# A minibinder on the sheet of a PaaI family thioesterase

The binder covers an exposed β-sheet and its bordering loops on a PaaI family thioesterase from an Alphaproteobacteria bacterium. All structures and binding effects described here come from computation, with no measurement behind them.

Target: MSTFDLTTPVGFNKLVGFRLVEWEVGKASAELNMTGDHLNGLGIAHGGVLLAGLDYVLGMSGCYRAPPEGRRLCMTITLTSNFISPLKGPLLRANARVTGGGKTIFFAEGEIVDGDNKLIASATGSFRRLKDNPAT

Starting binder: DVTVTSISETIRIYDPDKKIFIDITFTYTLIVDEEDGEKFFTVLVNTIYYKDNGDGGLEFIHAEQKIYPFNLN

Structure prediction before any mutation:
């Protein structure tokens, strides 16, 4: 059982298979158990899968907000990554943290590691929080 | 809407003792949130380290990056 309530991924993140494993103010982590569908022609993690994981956790890192206000939604503005080492899997762990920003725009950094905590990729990004869901 | 404008520059430094090239890319970005009026200027510093093989070839060693935001409001 998780030590906190985590939002179930939807859409593309659900399609890829990411799962949030940590989520609190200014931080997020996710995991993926890779399958053959996540690999490129060399049998290592596809670079797009790495970017998707980084985009997911960096964005989520600025979206946690405790009840009663509840989570924010956000959109990616920029995402810049370095691919450091190949990832054979099966475990992909993505970690992110907010590094700055304001009410609406925030900045985050993060990385992907393998099951041995070897650095696979890193990223920084900027994100925009969407307005709270209006009671229209 | 968010308006984003960026320019970049790269410098290369050589460390002859370690025989490495260090490429440092600075990306300067203005981000303006047109709905809420938040404005940030950011500097992204991306550093890439290459081993000088001595034959004109370079071998990737490592990369690191850091973003420095400045609130313009």
């Amino acid at each position: 059982m998780s030590t906190f309530d985590l939002t179930t991924p939807v859409g593309f993140n659900k399609l890829v298979g990411f799962r949030l494993v940590e989520w609190e103010v200014g931080k997020a982590s996710a995991e993926l158990n890779m399958t053959g569908d996540h690999l490129n022609g060399l049998g290592i993690a596809h670079g797009g899968v790495l970017l998707a994981g980084l985009d997911y956790v960096l964005g989520m890192s600025g979206c946690y907000r405790a009840p009663p206000e509840g989570r924010r939604l956000c959109m990616t503005i920029t995402l810049t990554s370095n691919f450091i080492s190949p990832l054979k899997g099966p475990l992909l762990r993505a970690n992110a943290r907010v590094t700055g920003g304001g009410k609406t725009i925030f900045f985050a950094e993060g990385e992907i590691v393998d099951g041995d905590n070897k650095l696979i990729a890193s990223a920084t990004g900027s994100f925009r929080r969407l307005k709270d869901n209006p009671a229209t | 809407d968010v308006t984003v404008t960026s320019i970049s520059e790269t410098i290369r430094i050589y460390d002859p003792d370690k025989k490495i090239f260090i490429d440092i890319t600075f990306t300067y970005t203005l981000i303006v949130d047109e709905e809420d009026g938040e404005k940030f200027f950011t500097v992204l510093v991306n550093t890439i380290y290459y081993k000088d093989n001595g034959d004109g070839g370079l071998e990737f060693i490592h990369a690191e990056q850091k973003i420095y935001p400045f609130n313009l409001n």

On the target, Ile105, Phe107 and Thr124 form a largely nonpolar patch, flanked by Thr80, Asn82, Glu109, Arg128 and the Gly102–Thr104 loop. Substitutions always belong to the binder, and each mutant is compared with the parent, the best design up to that point.

## The rim of the site

Asp33Glu/Phe60Tyr alters an aspartate that lies against target Ile105 and pairs with Arg128, and a ring that rests on target Ile84. With these substitutions, the binder is predicted to bind much less strongly. No reliable pose emerges, so the contacts cannot say whether the longer acid or the added hydroxyl is responsible.

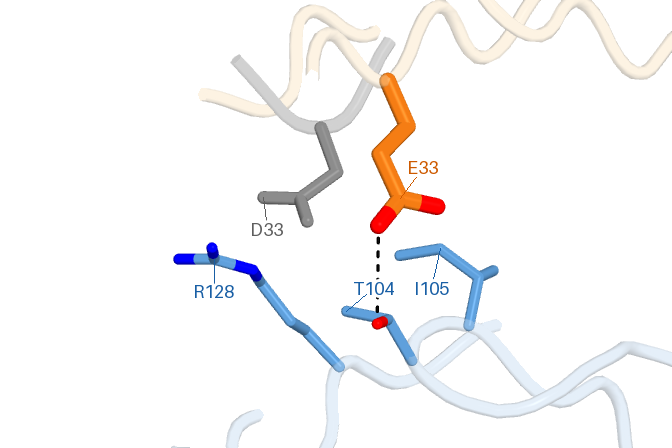
Asp33Glu beside target Thr104, Ile105 and Arg128, with the old side chain gray, the new one orange and the target blue. The close-ups each come from a single predicted structure, whose polar contacts are dashed; some don't hold up in repeat predictions, and the text doesn't count them.

Phe60Ser/Lys66Arg replaces the same ring on Ile84, along with a lysine salt-bridged to target Glu109. The mutant is predicted to associate less readily than the parent. Arg66 keeps the bridge, while Ser60 has no lasting contact with the target, making the lost nonpolar cover on Ile84 the likelier cost.

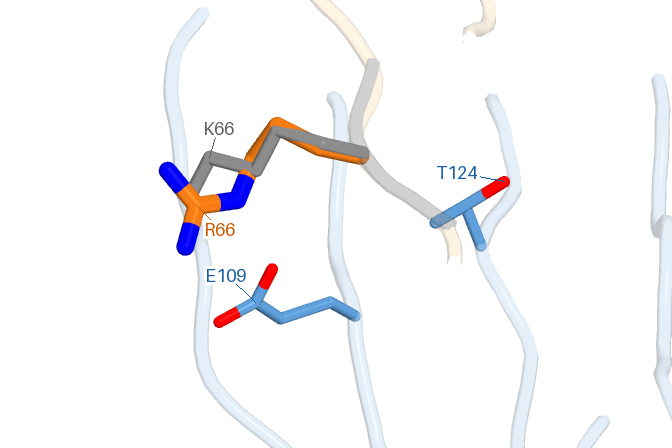
Lys66Arg with target Glu109 and Thr124.

## Across the central strands

Phe40His/Glu64Gln changes a ring seated on target Gly101, Ile105 and Phe107, and a glutamate that only grazes Asn82. The pair yields a far looser binder in the prediction, with no dependable pose. A polar imidazole may suit this greasy patch poorly, though Gln64 could contribute.

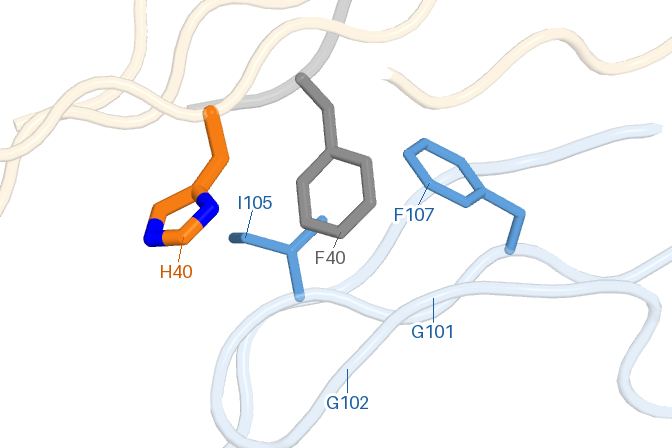
Phe40His with target Gly101, Gly102, Ile105 and Phe107.

Phe60Val/Gln65Pro removes the ring on Ile84 and a glutamine that packs against target Ala123 and Thr124, hydrogen bonding to Thr124 and the Thr80 backbone. Computed binding strength shrinks sharply, and the binder finds no clear placement. Proline cannot make those side-chain bonds and tends to disrupt a strand, a plausible cause alongside the smaller residue at 60.

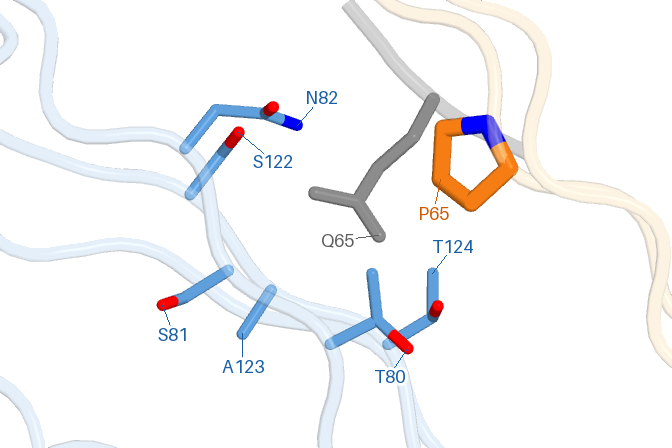
Gln65Pro with target Thr80, Asn82, Ala123 and Thr124.

Glu64Ser/Lys66His changes the residue grazing Asn82 and the lysine paired with Glu109. This mutant is expected to bind about as strongly as the parent, which stays in place. Ser64 still only brushes Asn82, and His66 loses touch with the target. The salt bridge therefore seems dispensable, as exposed ion pairs often are.

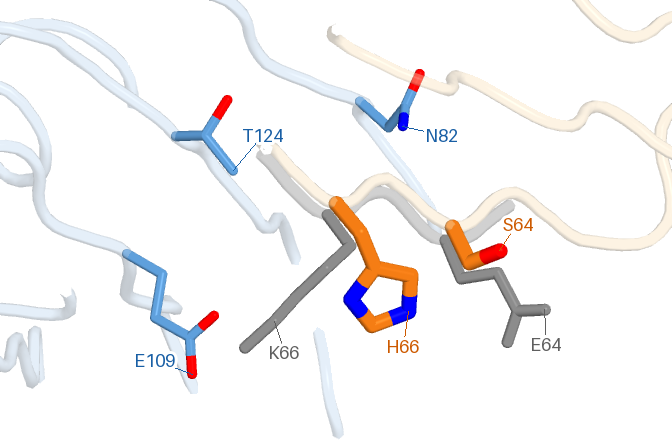
Glu64Ser/Lys66His with target Asn82, Glu109 and Thr124.

Phe40His/Phe41Leu revisits the ring on Gly101, Ile105 and Phe107, together with a neighbor that has no steady target contact. Predicted association is weaker than the parent's. His40 reaches the same residues and Leu41 stays off the target. Binder Glu38 gains Ile105, but Asp36 loses its bridge to Lys131 and Ile67 leaves Phe107. Both His40 mutants fall behind, suggesting a preference for a more hydrophobic ring, although neither tests it alone.

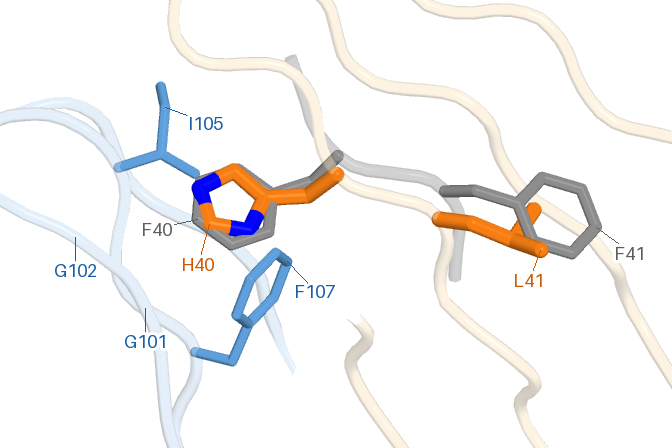
Phe40His/Phe41Leu with target Gly101, Ile105 and Phe107.

Val2Trp/Ala63Ser alters a valine lying on target Ile77 and Arg128, and an alanine against Asn82. The model yields a looser binder. Trp2 keeps the valine's partners and adds Met75, while Ser63 remains on Asn82. These contacts do not explain the decline; touching more of the target is no guarantee of improvement.

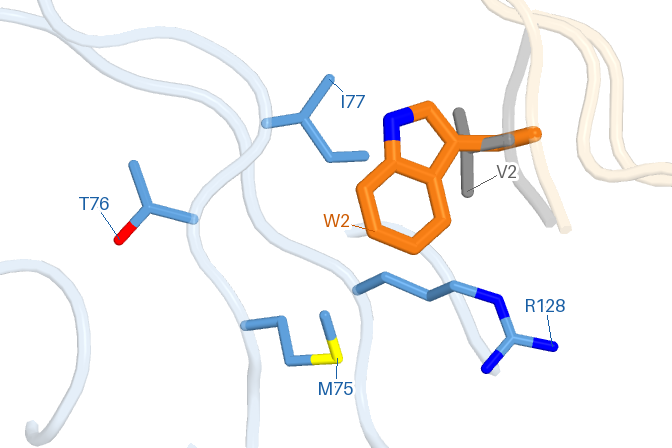
Val2Trp with target Met75, Ile77 and Arg128.

Phe40Trp/Gln65Asn changes the ring over Gly101, Ile105 and Phe107, and the amide that meets Thr80, Ala123 and Thr124. Predicted binding strength grows, and this mutant becomes the parent. Trp40 covers the same patch, and Asn65 keeps the hydrogen bonds and the packing on Thr124 while giving up Ala123. Binder Asp33 slips off Ile105. The broader indole may bury more nonpolar surface, or the shorter amide may cost less to hold still; the pair cannot separate these effects.

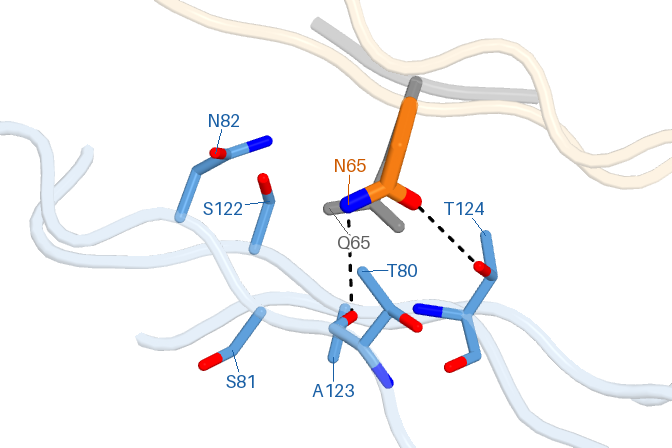
Gln65Asn with target Thr80, Asn82, Ala123 and Thr124.

## The Gly102–Thr104 loop and its neighbors

Ile31Ala/Glu38Ile trims a side chain resting on target Phe107 and replaces a glutamate that lies along Gly102, Thr104 and Ile105, hydrogen bonding to the backbone of Lys103, Thr104 and Ile105. The binder is predicted to bind much less strongly, and no trustworthy pose remains. A carboxylate can cap a run of backbone NH groups, which isoleucine cannot do. Reduced packing at 31 may add to the loss.

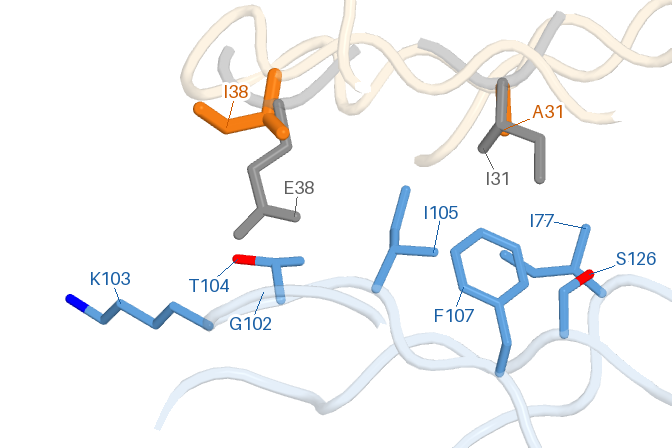
Ile31Ala/Glu38Ile with target Gly102 through Ile105, Ile77 and Phe107.

Glu38Trp/Phe60Ile replaces that loop-binding glutamate and the ring on Ile84. The mutant is computed to associate far less readily than the parent, without a settled pose. Indole is bulky and cannot stand in for the carboxylate as an acceptor, so the loop probably loses its partner, though Ile60 may also matter.

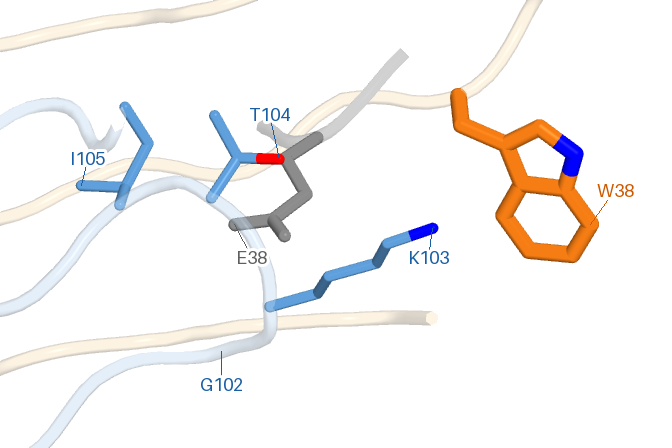
Glu38Trp overlaid on the parent's pose, with target Gly102, Lys103, Thr104 and Ile105.

Thr42Tyr/Glu64Ile alters a small residue against target Phe107 and the glutamate at the fringe of Asn82. The prediction is a much looser binder with no reliable placement. Position 64 has already accepted serine, so crowding by the tyrosine between the sheets is the more likely explanation, but it is unproven.

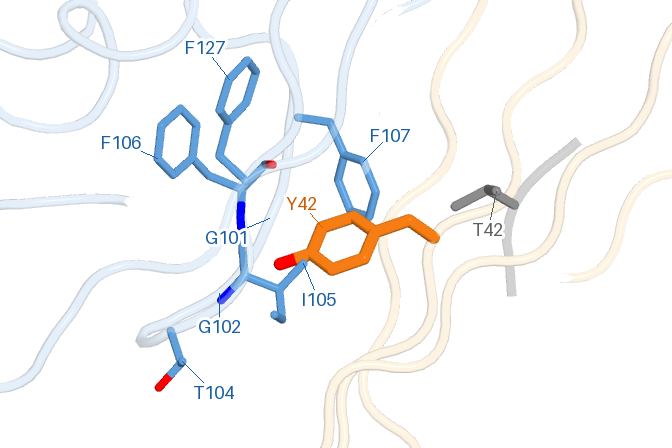
Thr42Tyr overlaid on the parent's pose, with target Gly101, Ile105, Phe106 and Phe107.

## The sheet face and its borders

Leu44Ser/Ile67Leu changes a leucine on target Thr80 and an isoleucine on Phe107 and Thr124. Modelled binding strength grows, and both substitutions pass into the new parent. Ser44 hardly reaches Thr80, while Leu67 extends its contacts to Gly125. Binder Ile31 gains Ile77, and Asn65 now packs on Thr80 but loses its bonds to the target backbone. Less bulk at 44 and different branching at 67 may together let the sheets settle more snugly.

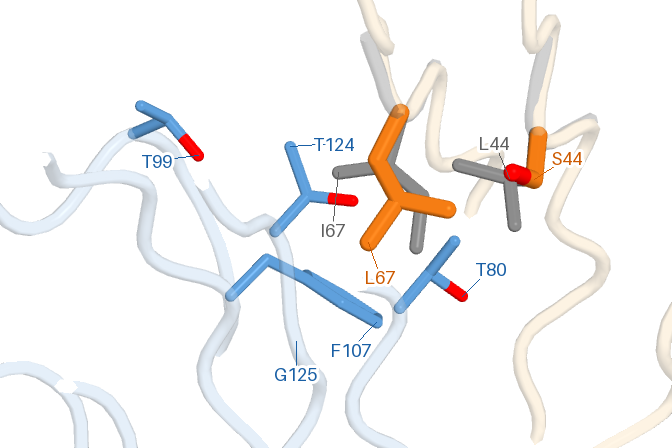
Leu44Ser/Ile67Leu with target Thr80, Phe107, Thr124 and Gly125.

Glu35Phe/Thr42Phe replaces a loop glutamate that pairs with target Arg128 and lies against Lys131, and the threonine on Phe107. So edited, the binder is expected to bind far less strongly, and its pose is uncertain. Removing an acid from a basic patch could hurt, and the result again fits a lack of room for a ring at 42.

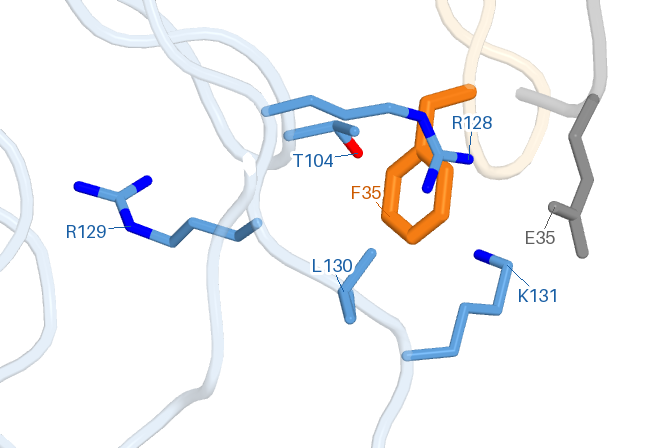
Glu35Phe overlaid on the parent's pose, with target Thr104, Arg128 and Lys131.

Ser44Phe/Phe60Tyr enlarges the serine skimming Thr80 and adds a hydroxyl to the ring on Ile84. The mutant is predicted to associate much less readily than the parent. Phe44 packs on Thr80 and binder Glu35 gains a bridge to Lys131, but Tyr60 scarcely meets Ile84. Binder Ile31, His62 and Leu67 lose Ile77, Ile84 and Gly125, respectively. Bulk at 44 may prop the sheets apart, although Tyr60 also appeared in an earlier large loss.

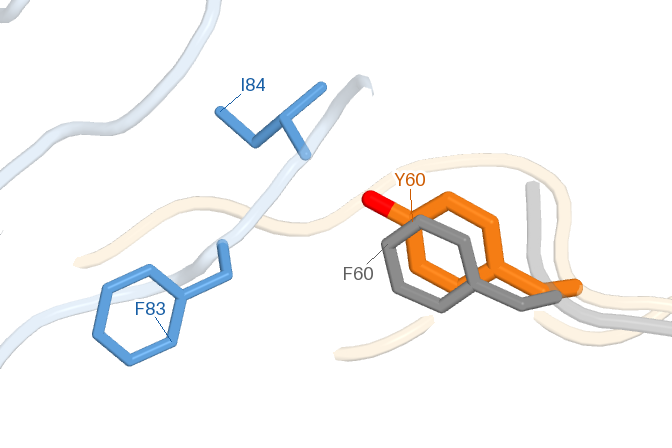
Phe60Tyr with target Phe83 and Ile84.

Glu38Asp/Asn46Leu shortens the acid bound to the Lys103–Ile105 backbone and removes an amide hydrogen bonded to target Asn82. This yields a far looser binder by computation. Asp38 just brushes Thr104 and Ile105, Leu46 just brushes Asn82, and neither retains the hydrogen bonds. Binder Asn65 also stops packing on Thr80 and Thr124. Charge alone appears insufficient at 38, where reach seems necessary, though the loss at 46 may share the blame.

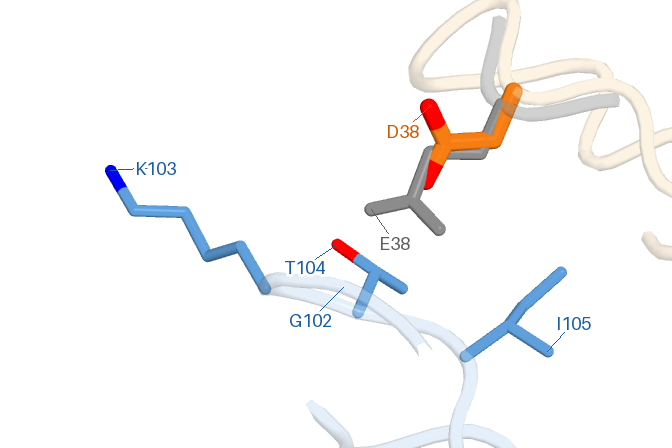
Glu38Asp with target Gly102, Lys103, Thr104 and Ile105.

Asn65Ser/Pro69Leu changes an amide that packs on Thr80 and Thr124 and bonds to the latter, and a proline on Phe107. Predicted binding strength shrinks. Ser65 only grazes Asn82 and Thr124, while Leu69 keeps Phe107 and adds Gly100. Binder Ile31 shifts from Ile77 to Phe107, Lys66 loses Glu109, and Leu67 loses Gly125. Serine is probably too short to replace the amide, and the leucine may shift the fit.

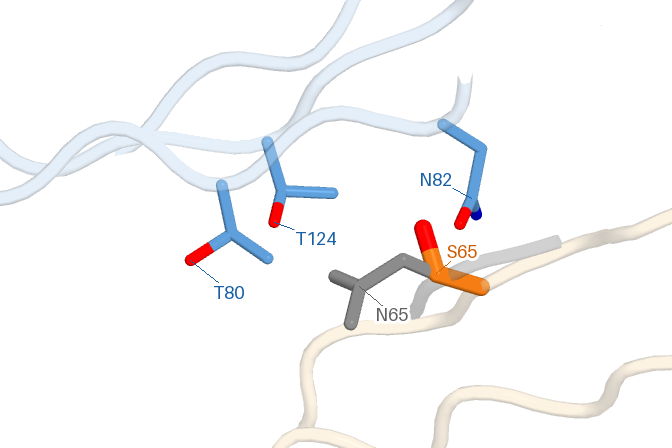
Asn65Ser with target Thr80, Asn82 and Thr124.

## What this target wants

The best design carries Phe40Trp/Leu44Ser/Gln65Asn/Ile67Leu. It is predicted to bind far more strongly than the starting binder, with a confidently modelled interface.

Final binder: DVTVTSISETIRIYDPDKKIFIDITFTYTLIVDEEDGEKWFTVSVNTIYYKDNGDGGLEFIHAENKLYPFNLN

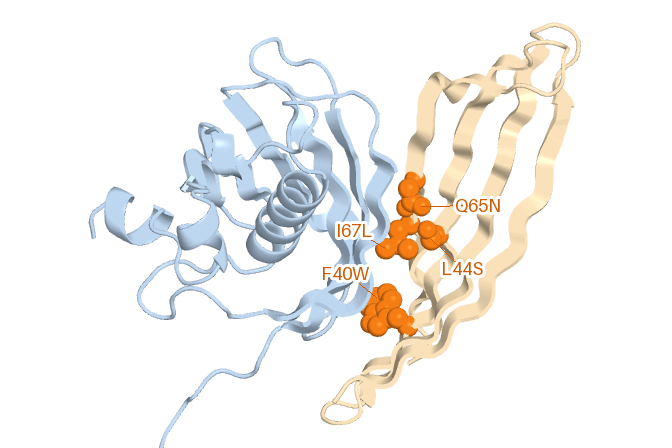
The final complex, with the target pale blue, the binder pale orange and the side chains that differ from the start as orange spheres.

The predictions favor nonpolar cover over target Ile105 and Phe107: a large hydrophobic ring at binder position 40, leucine at 67, and compact Thr42 and Pro69 nearby. They favor a small residue at 44, in company with Leu67, and amides at 46 and 65 to bond with target Asn82 and Thr124. At 38 they favor glutamate, long enough to reach the target's loop backbone. At the edges, the best design retains Val2 and Ile31 on target Ile77, Phe60 on Ile84, and acids at 33, 35 and 36 facing Arg128 and Lys131. The salt bridge from binder Lys66 appears optional.

The predictions argue against rings at 42 or 44, histidine at 40, proline or serine at 65, and the replacements tried for Glu38 and Phe60. Because every mutant carries a pair of substitutions, each of these preferences is an inference, firmest where different pairs point the same way.